Scientist: The target is the response regulator of RpoS: MKKLVILVDDDPVFRYISSKMIEKVRPDFKIISFSQGKVALDFLRENYADEHLYYILLDINMPIMDGWKFLEAIEKIDFIKTEKVSIHIVSSSVDDSDIEKSKKYDLVQGFLHKPLSADRIKSIII

The starting minibinder is: SPFSSLLRNGLGVMEATREDLEDIVPYLERTVARVAADLRRAEEKYGDPNHPKVVFYRRLLRDYKENLELVKQQ

Computed backbone of the complex, before any changes:
């Protein structure tokens, strides 16, 4: 069973720092990052494997395909299983309306403030 | 495969290298300073170290300092 972290975020600074933090805390996980939600979805459609566990860290505020559009699209992919894929939304700001909206998506397991810390990574990426 | 381009040097994926982010340490230093000032203002405004806004900025400052130290070690 392979464990993968998928970072979906248009901010290259966030992708760099988060990748290095995850490498340090979870060196056994493979990390794949994408600057666009559409590209991440295409990767999953082409490469999804049932024997893997996928931990998706999803930025909401992305150009072109924001995180909400990403969530709408991934929920429609029949072969993606809730026991194999978890999503944590990651944002520079968090309000109650976004948290409430996120609850309608079965794959979403939580809502996190940026930046990521080692303690938070340990709690969500098992 | 129409998606084989996803495997080549991050095409369609904007991957950053250390070289592409030469300013990341100064950026984080400025961010740490800004969040430290925000914390001081919240402490002055609310006068209670357990006020939710004070707790929020204290955690944020801690997390950005952790990020800065990680990057400096690279």
């Amino acid at each position: 069973m392979k464990k993968l972290v998928i970072l979906v975020d248009d901010d290259p600074v966030f992708r760099y720092i988060s990748s290095k933090m995850i490498e340090k805390v979870r060196p056994d996980f493979k990390i794949i990052s994408f600057s666009q939600g559409k590209v991440a979805l295409d990767f999953l459609r082409e490469n999804y494997a049932d024997e893997h566990l996928y931990y998706i860290l999803l930025d909401i505020n992305m150009p072109i395909m924001d995180g909400w559009k990403f969530l709408e699209a991934i929920e429609k992919i029949d072969f993606i299983k809730t026991e194999k894929v978890s999503i944590h939304i990651v944002s520079s700001s968090v309000d109650d309306s976004d948290i409430e909206k996120s609850k309608k998506y079965d794959l979403v397991q939580g809502f996190l403030h940026k930046p990521l810390s080692a303690d938070r990574i340990k709690s969500i990426i098992i | 495969s129409p998606f084989s381009s996803l495997l080549r040097n991050g095409l369609g994926v904007m991957e950053a290298t250390r070289e592409d982010l030469e300013d990341i340490v100064p950026y984080l230093e400025r961010t740490v300073a800004r969040v430290a000032a925000d914390l001081r203002r919240a402490e002055e405004k609310y006068g209670d170290p357990n006020h939710p806004k004070v707790v929020f900025y204290r955690r944020l400052l801690r997390d950005y300092k952790e990020n800065l130290e990680l990057v400096k070690q690279q």

All structures and binding effects here are computed predictions, not measurements.

What happens with S1N, F3L, E15G and Y64F in the binder?

Colleague: Beforehand, Glu15 hydrogen-bonds to target Ser33 and Tyr64 rests on target Pro115, while Ser1 and Phe3 have no steady partner. The design ranks lower, so the start remains the parent. No reliable pose emerges. Losing the hydrogen bond may matter, but no single swap can be blamed.

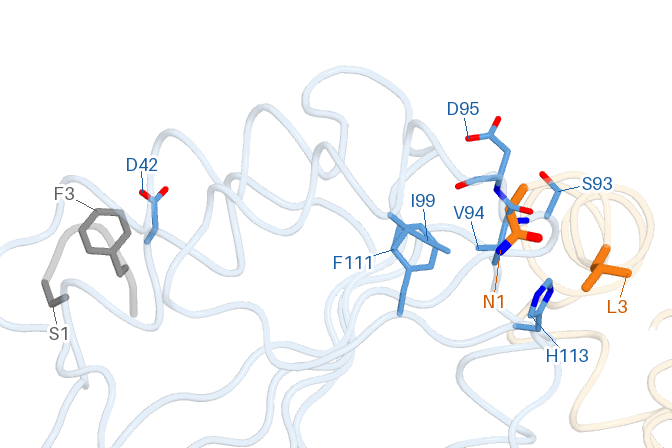
F3L and S1N are overlaid on the parent's pose near target Asp42, Val94 and His113, with old side chains gray, new ones orange and target residues blue. In every panel, a dashed line is a polar contact in that particular model; the discussion ignores those that don't recur across predictions.

Scientist: What about L11Y, at a loop position with no lasting target contact?

Colleague: Predicted affinity rises, and this becomes the parent. Tyr11 lies against target Phe34, suggesting that the aromatic ring reaches a surface leucine misses.

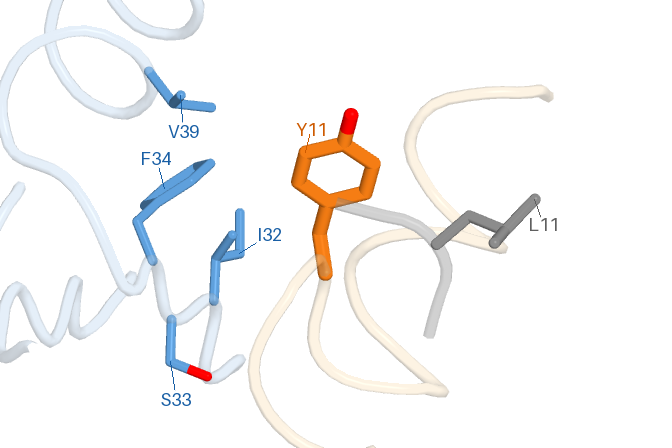
L11Y is shown near target Ser33, Phe34 and Val39.

Scientist: And D63P, E66Y, N67A and Q74H together?

Colleague: In binder helix 3, Asp63 touches target Pro115 and Ser117. Glu66 meets target Met21 and Ser117, Asn67 meets target Ile17 and Pro115, and they hydrogen-bond to the target backbone at Ala118 and Leu116, respectively. Beyond the helix, Gln74 touches target Lys20. The design is predicted to bind far worse and cannot be placed reliably. Proline probably disrupts the helix, and alanine has no side-chain group for hydrogen bonding.

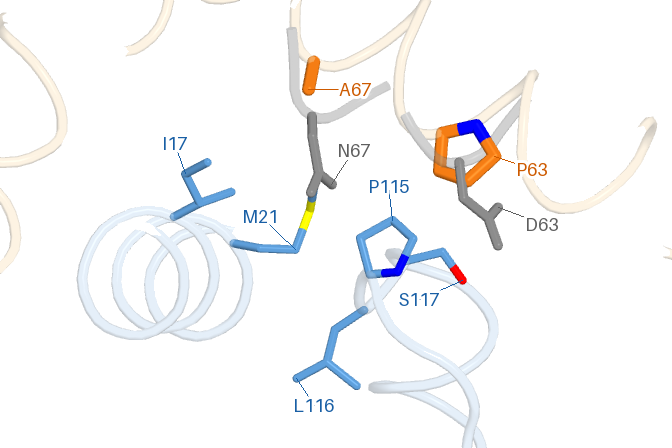
N67A and D63P are overlaid on the parent's pose beside target Pro115, Leu116 and Ser117.

Scientist: How do L7N, G10P, I24L and Y64W fare?

Colleague: Leu7 in helix 1 and Gly10 in a loop lack steady contacts. Ile24 in helix 2 meets target Val13, Tyr16 and Ile17, and Tyr64 in helix 3 meets target Pro115. The design ranks higher, and all four swaps carry forward. Leu24 and Trp64 keep the same partners, and the other two gain none. A closer hydrophobic fit or a stiffer loop could contribute, but the credit cannot be divided.

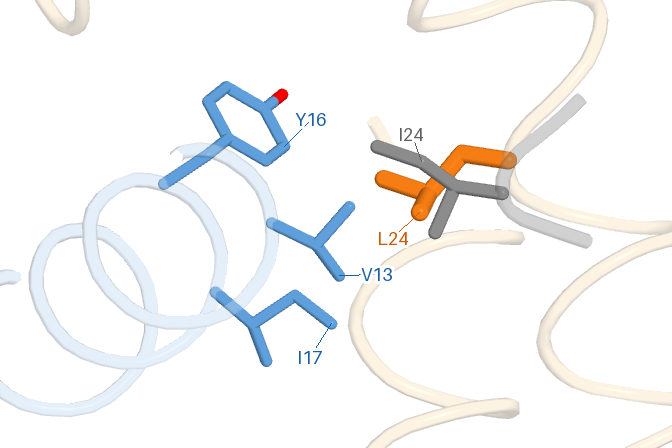
I24L appears with target Val13, Tyr16 and Ile17.

Scientist: In helix 3, Leu70 touches target Lys20 and Met21, and Val71 touches target Ile17. What do L70I and V71A do?

Colleague: Predicted affinity holds about level, and the parent stays. Ala71 only grazes target Ile17, but Ile70 adds that contact and Gln74 reaches target Tyr16, so gains may offset the loss.

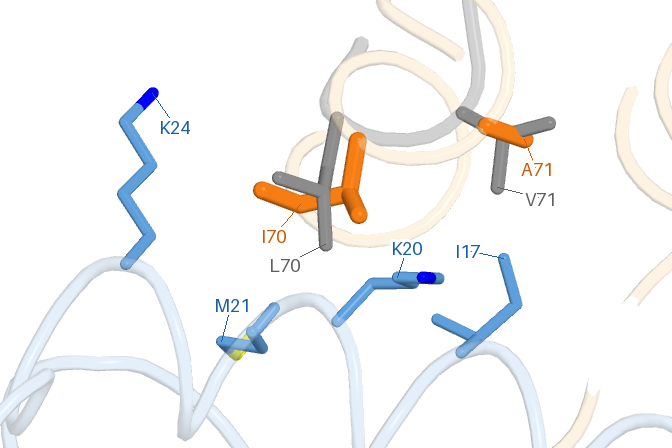
L70I and V71A are shown beside target Ile17, Lys20 and Met21.

Scientist: What about F3L, P10Q, L28F and F56G?

Colleague: Loop residues Phe3 and Pro10 have no regular partners. Leu28 in helix 2 contacts target Ile17, and Phe56 in helix 3 contacts target His113. The predicted effect is negative. The binder shifts: Phe28 adds target Val13 and Gln10 brushes target Val39, but Gly56 loses target His113 and Leu24 loses target Ile17. Glycine is a plausible cause, since it removes a ring and tends to loosen helices.

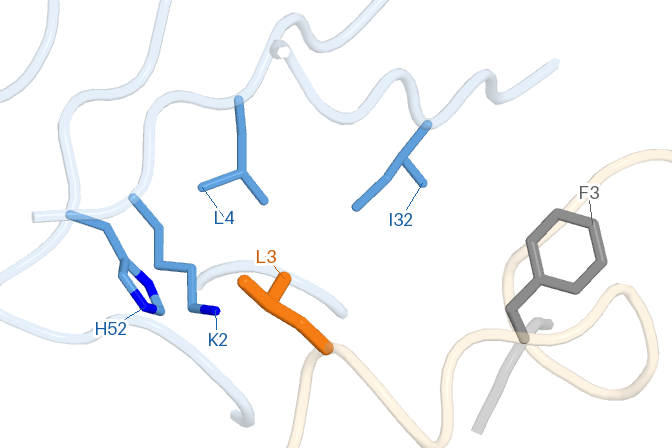
F3L is shown in the new pose with target Lys2, Leu4, Ile32 and His52.

Scientist: Asn67 sits against target Ile17 and Pro115 and bonds to the target's Leu116 backbone. What does N67W do?

Colleague: The design ranks about the same and is not kept. Trp67 retains those contacts, including the hydrogen bond, and adds target Phe14 and Ser18. Its ring NH can donate a bond as asparagine's amide does, which may explain the tolerance.

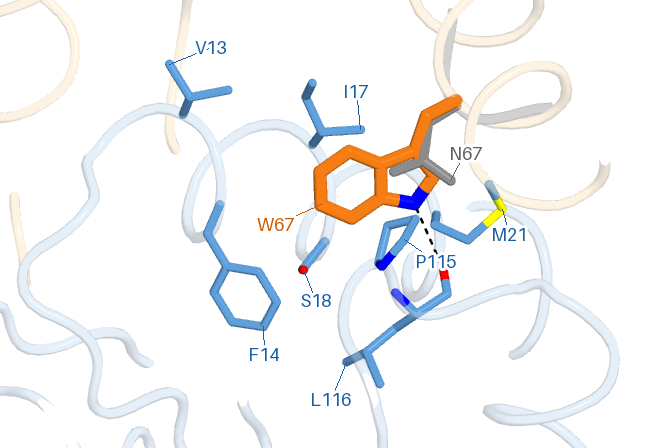
N67W appears among target Phe14, Ile17, Ser18, Pro115 and Leu116.

Scientist: And L21R, where the helix 2 leucine leans on target Tyr16?

Colleague: The predicted effect is neutral, so Leu21 stays. Arginine meets the same tyrosine, perhaps using its hydrocarbon stem much as leucine would.

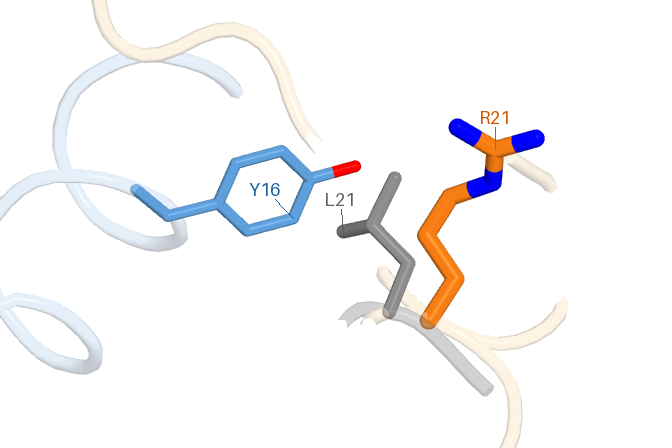
L21R is shown next to target Tyr16.

Scientist: Phe3 has no steady contact in this parent. What does F3L do alone?

Colleague: Predicted affinity is essentially unchanged, and Phe3 stays. Leu3 meets target Pro12, Val13 and Tyr16, Pro2 reaches target Val13, and Leu6 makes a backbone hydrogen bond to target Arg15, while Leu24 loses target Ile17. Contacts from a presumably flexible chain end may be worth little.

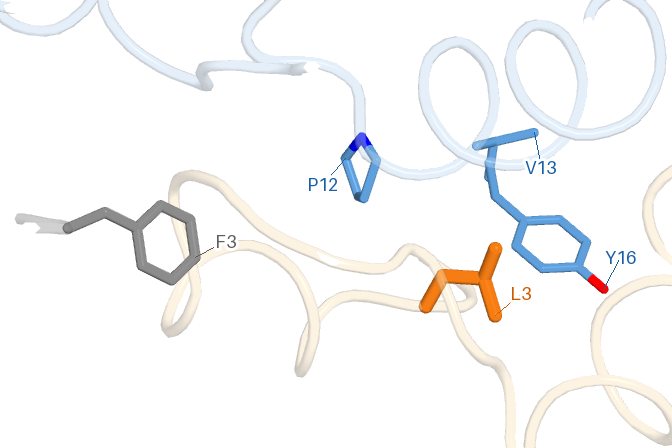
F3L appears with target Pro12, Val13 and Tyr16.

Scientist: How about N7Q, L28Y, L70Y and V71W?

Colleague: Asn7 has no steady partner, Leu28 and Val71 touch target Ile17, and Leu70 touches target Lys20 and Met21. Predicted affinity falls sharply, with no dependable pose. Three large aromatics probably overcrowd the surface facing that target helix.

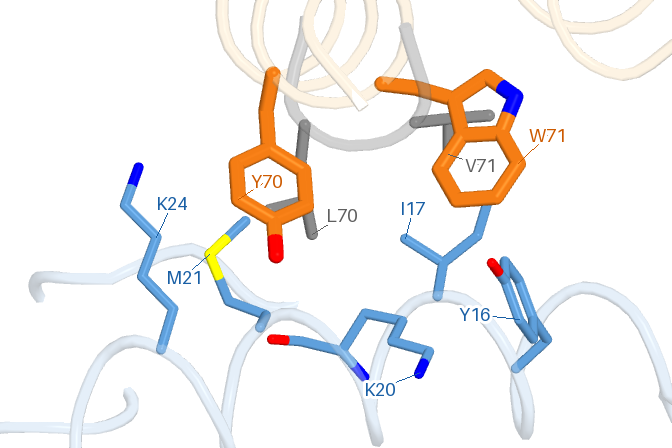
L70Y and V71W are overlaid on the parent's pose near target Ile17, Lys20 and Met21.

Scientist: Neither Asp23 nor Thr31 in helix 2 steadily touches the target. What comes of D23E and T31I?

Colleague: The design is predicted to bind better and becomes the parent. Neither new residue engages the target, but target Ile17 now meets binder Trp64 in place of Leu24, Leu28 and Val71. Both swaps favor helix formation and may adjust how the binder's helices settle, though the contacts alone do not explain the gain.

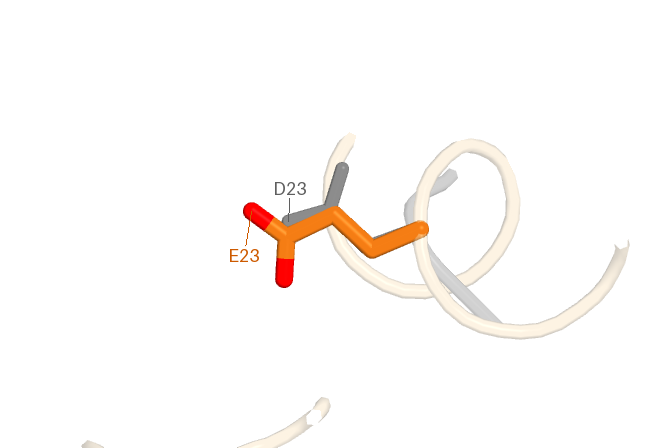
D23E is shown with no target residue close enough to draw.

Scientist: Pro10 now skims target Ser33 and Phe34, and Trp64 spans target Ile17 and Pro115. What about P10N and W64I?

Colleague: That design ranks lower. Asn10 skims only target Ser33, and Ile64 keeps only target Pro115. Binder Leu28 and Val71 return to target Ile17 and Tyr11 to target Phe34, but Leu60 leaves target His113. Isoleucine may be too small to bridge the two patches, although losing the loop proline could also matter.

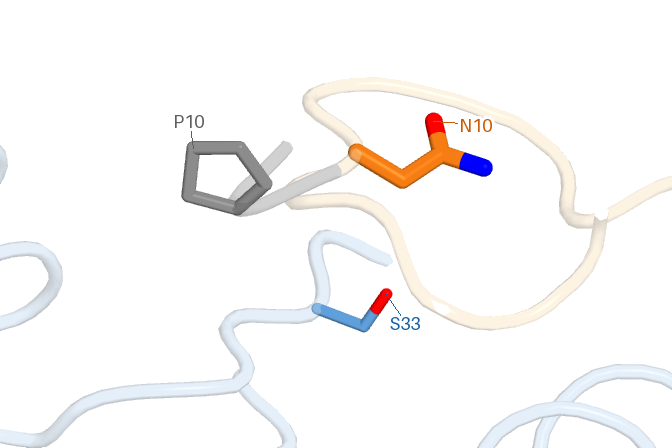
P10N appears beside target Ser33.

Scientist: And Y27L with L60N? Tyr27 in helix 2 rests on target Val13, and Leu60 in helix 3 on target His113.

Colleague: Predicted affinity falls. Leu27 scarcely reaches target Val13, and Asn60 trades its packing for a hydrogen bond to the target's Lys114 backbone. Target Ile17 passes from binder Trp64 to Leu24 and Leu28. The new bond apparently does not repay the lost nonpolar contact.

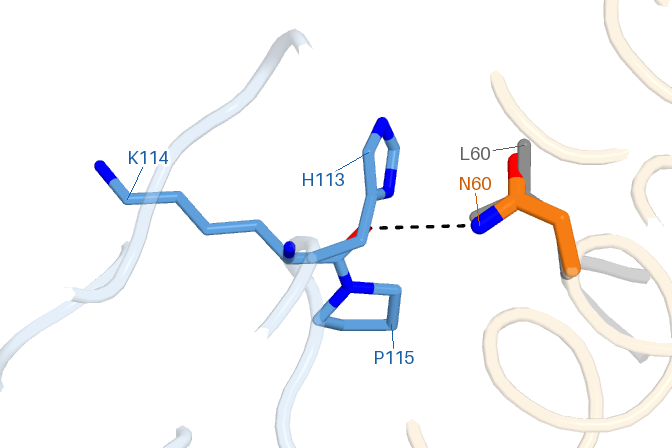
L60N is shown with target His113, Lys114 and Pro115.

Scientist: What happens with G12R, Y27V, N67W and Q74W?

Colleague: Loop residue Gly12 has no steady partner. Tyr27 meets target Val13, Asn67 target Pro115 and Leu116, and Gln74 target Lys20. The design is predicted to bind worse. Both tryptophans add contacts and Arg12 makes none, but the pose moves: Val27 loses target Val13, Met14 loses target Arg15, and Leu21 and Leu24 lose target Tyr16. Since N67W alone is neutral in an earlier parent, the other swaps or the combination seem likelier causes.

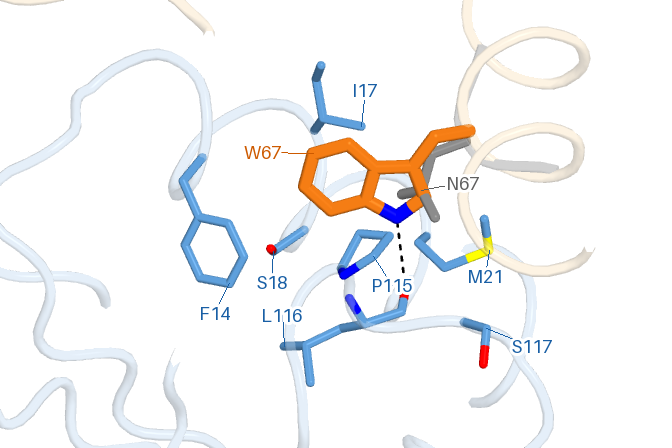
N67W appears near target Phe14, Ile17, Ser18 and Leu116.

Scientist: Loop residue Met14 lies against target Arg15 and Tyr16, and Leu60 against target His113. How do M14D and L60P fare?

Colleague: The predicted effect is strongly negative. Asp14 only brushes target Tyr16, neither Pro60 nor Phe56 holds target His113, and Trp64 loses target Ile17. Proline likely distorts helix 3, while a short, charged aspartate is a poor substitute for methionine's long nonpolar chain.

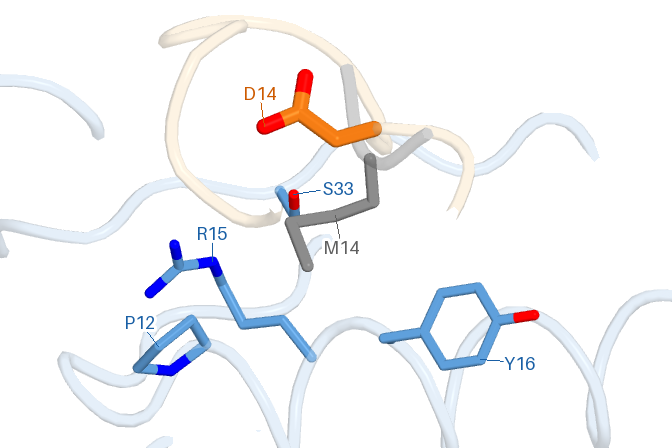
M14D is shown beside target Pro12, Arg15 and Tyr16.

Scientist: What about E66D and V71L?

Colleague: Glu66 touches target Met21 and Ser117 and bonds to the target's Ala118 backbone, while Val71 grazes target Tyr16 and Ile17. The design ranks lower. Leu71 engages both partners more fully, and Met14 gains a backbone hydrogen bond to target Lys20, but Asp66 keeps only a faint touch on target Met21. One carbon shorter, aspartate probably cannot reach the backbone despite having the same charge.

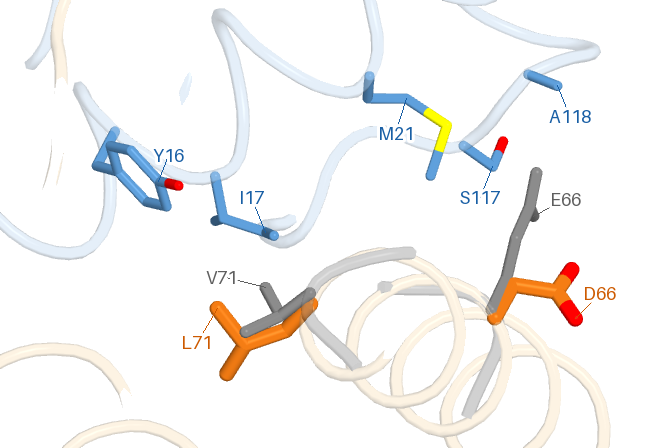
E66D and V71L appear with target Tyr16, Ile17, Met21 and Ala118.

Scientist: And N7E, where the helix 1 asparagine has no lasting target contact?

Colleague: Predicted binding is about the same, and the parent stays. Glu7 finds no partner either, so its charge seems to matter little.

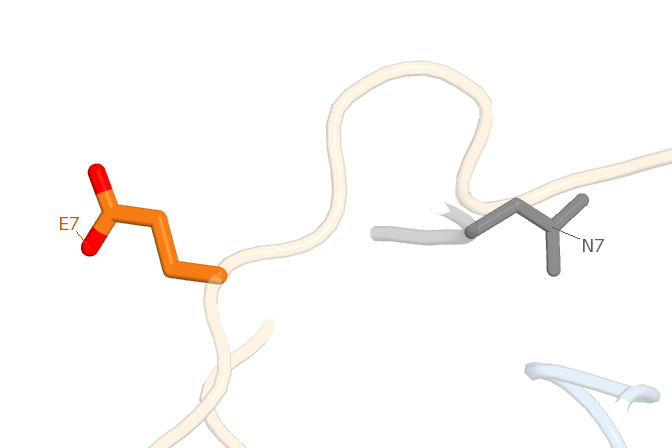
N7E is shown with no target residue within drawing range.

Scientist: Leu21 contacts target Tyr16, and Phe56 contacts target His113. What do L21I and F56L do?

Colleague: The design ranks level with the parent and is not adopted. Ile21 just grazes target Tyr16, Leu56 moves to target Val94, and Tyr11 regains target Phe34. These exchanges may roughly cancel.

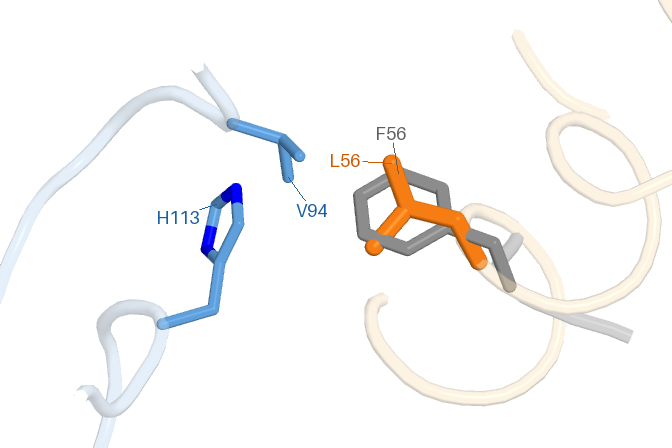
F56L appears near target Val94 and His113.

Scientist: How about G12L and D63S? Gly12 lacks a steady partner, and Asp63 touches target Pro115 and Ser117.

Colleague: Predicted affinity hardly moves, so neither swap is kept. Leu12 gains no contact, and Ser63 retains only target Pro115, suggesting that the acidic group is dispensable here.

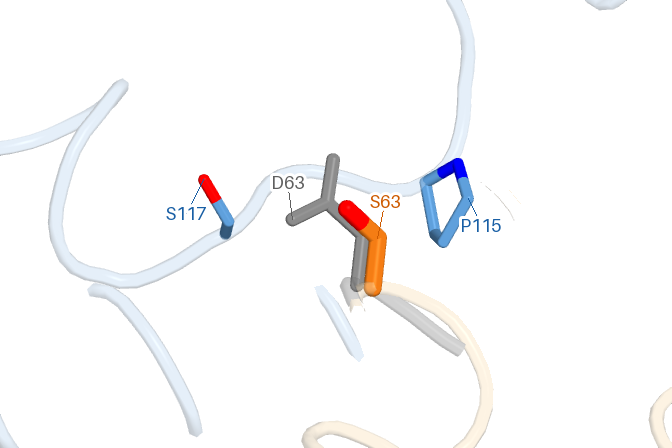
D63S is shown with target Pro115 and Ser117.

Scientist: Which design ranks highest overall?

Colleague: The one carrying L7N, G10P, L11Y, D23E, I24L, T31I and Y64W. It is predicted to bind far better than the start, with a confidently modelled interface: SPFSSLNRNPYGVMEATREDLEELVPYLERIVARVAADLRRAEEKYGDPNHPKVVFYRRLLRDWKENLELVKQQ

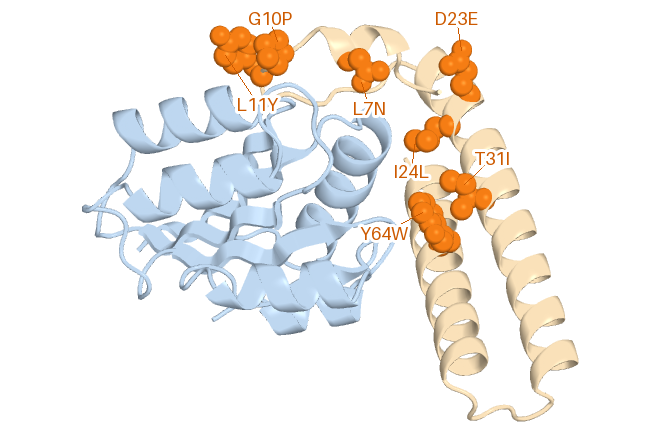
The whole final complex has the target in pale blue and the binder in pale orange, with side chains that differ from the start as orange spheres.

Scientist: What does this target want from a binder?

Colleague: The predictions favor nonpolar coverage of two neighboring patches. On the target helix, Val13 and Tyr16 are covered by binder Met14, Leu21, Leu24 and Tyr27, with help from Pro2 and Phe3, while binder Leu70 meets target Lys20 and Met21. On the second patch, binder Phe56 and Leu60 meet target His113. Binder Trp64 links the patches through target Ile17 and Pro115.

They also favor side chains able to hydrogen-bond to the target backbone at Ala118 and Leu116: glutamate at binder position 66, and asparagine or tryptophan at 67. Only Tyr11 has a predicted benefit isolated by a single swap, though its contact with target Phe34 is not steady in the final model. The preferences for long nonpolar chains at binder positions 14 and 60, a ring at 27, tryptophan at 64 and glutamate at 66 are inferred from combined swaps. Binder positions 3, 7, 12, 21, 56 and 63 tolerate some variation.

The predictions disfavor designs that put proline or glycine into helix 3, shorten Glu66, or crowd binder positions 28, 70 and 71 with aromatics all at once. Extra contacts alone do not ensure higher predicted affinity.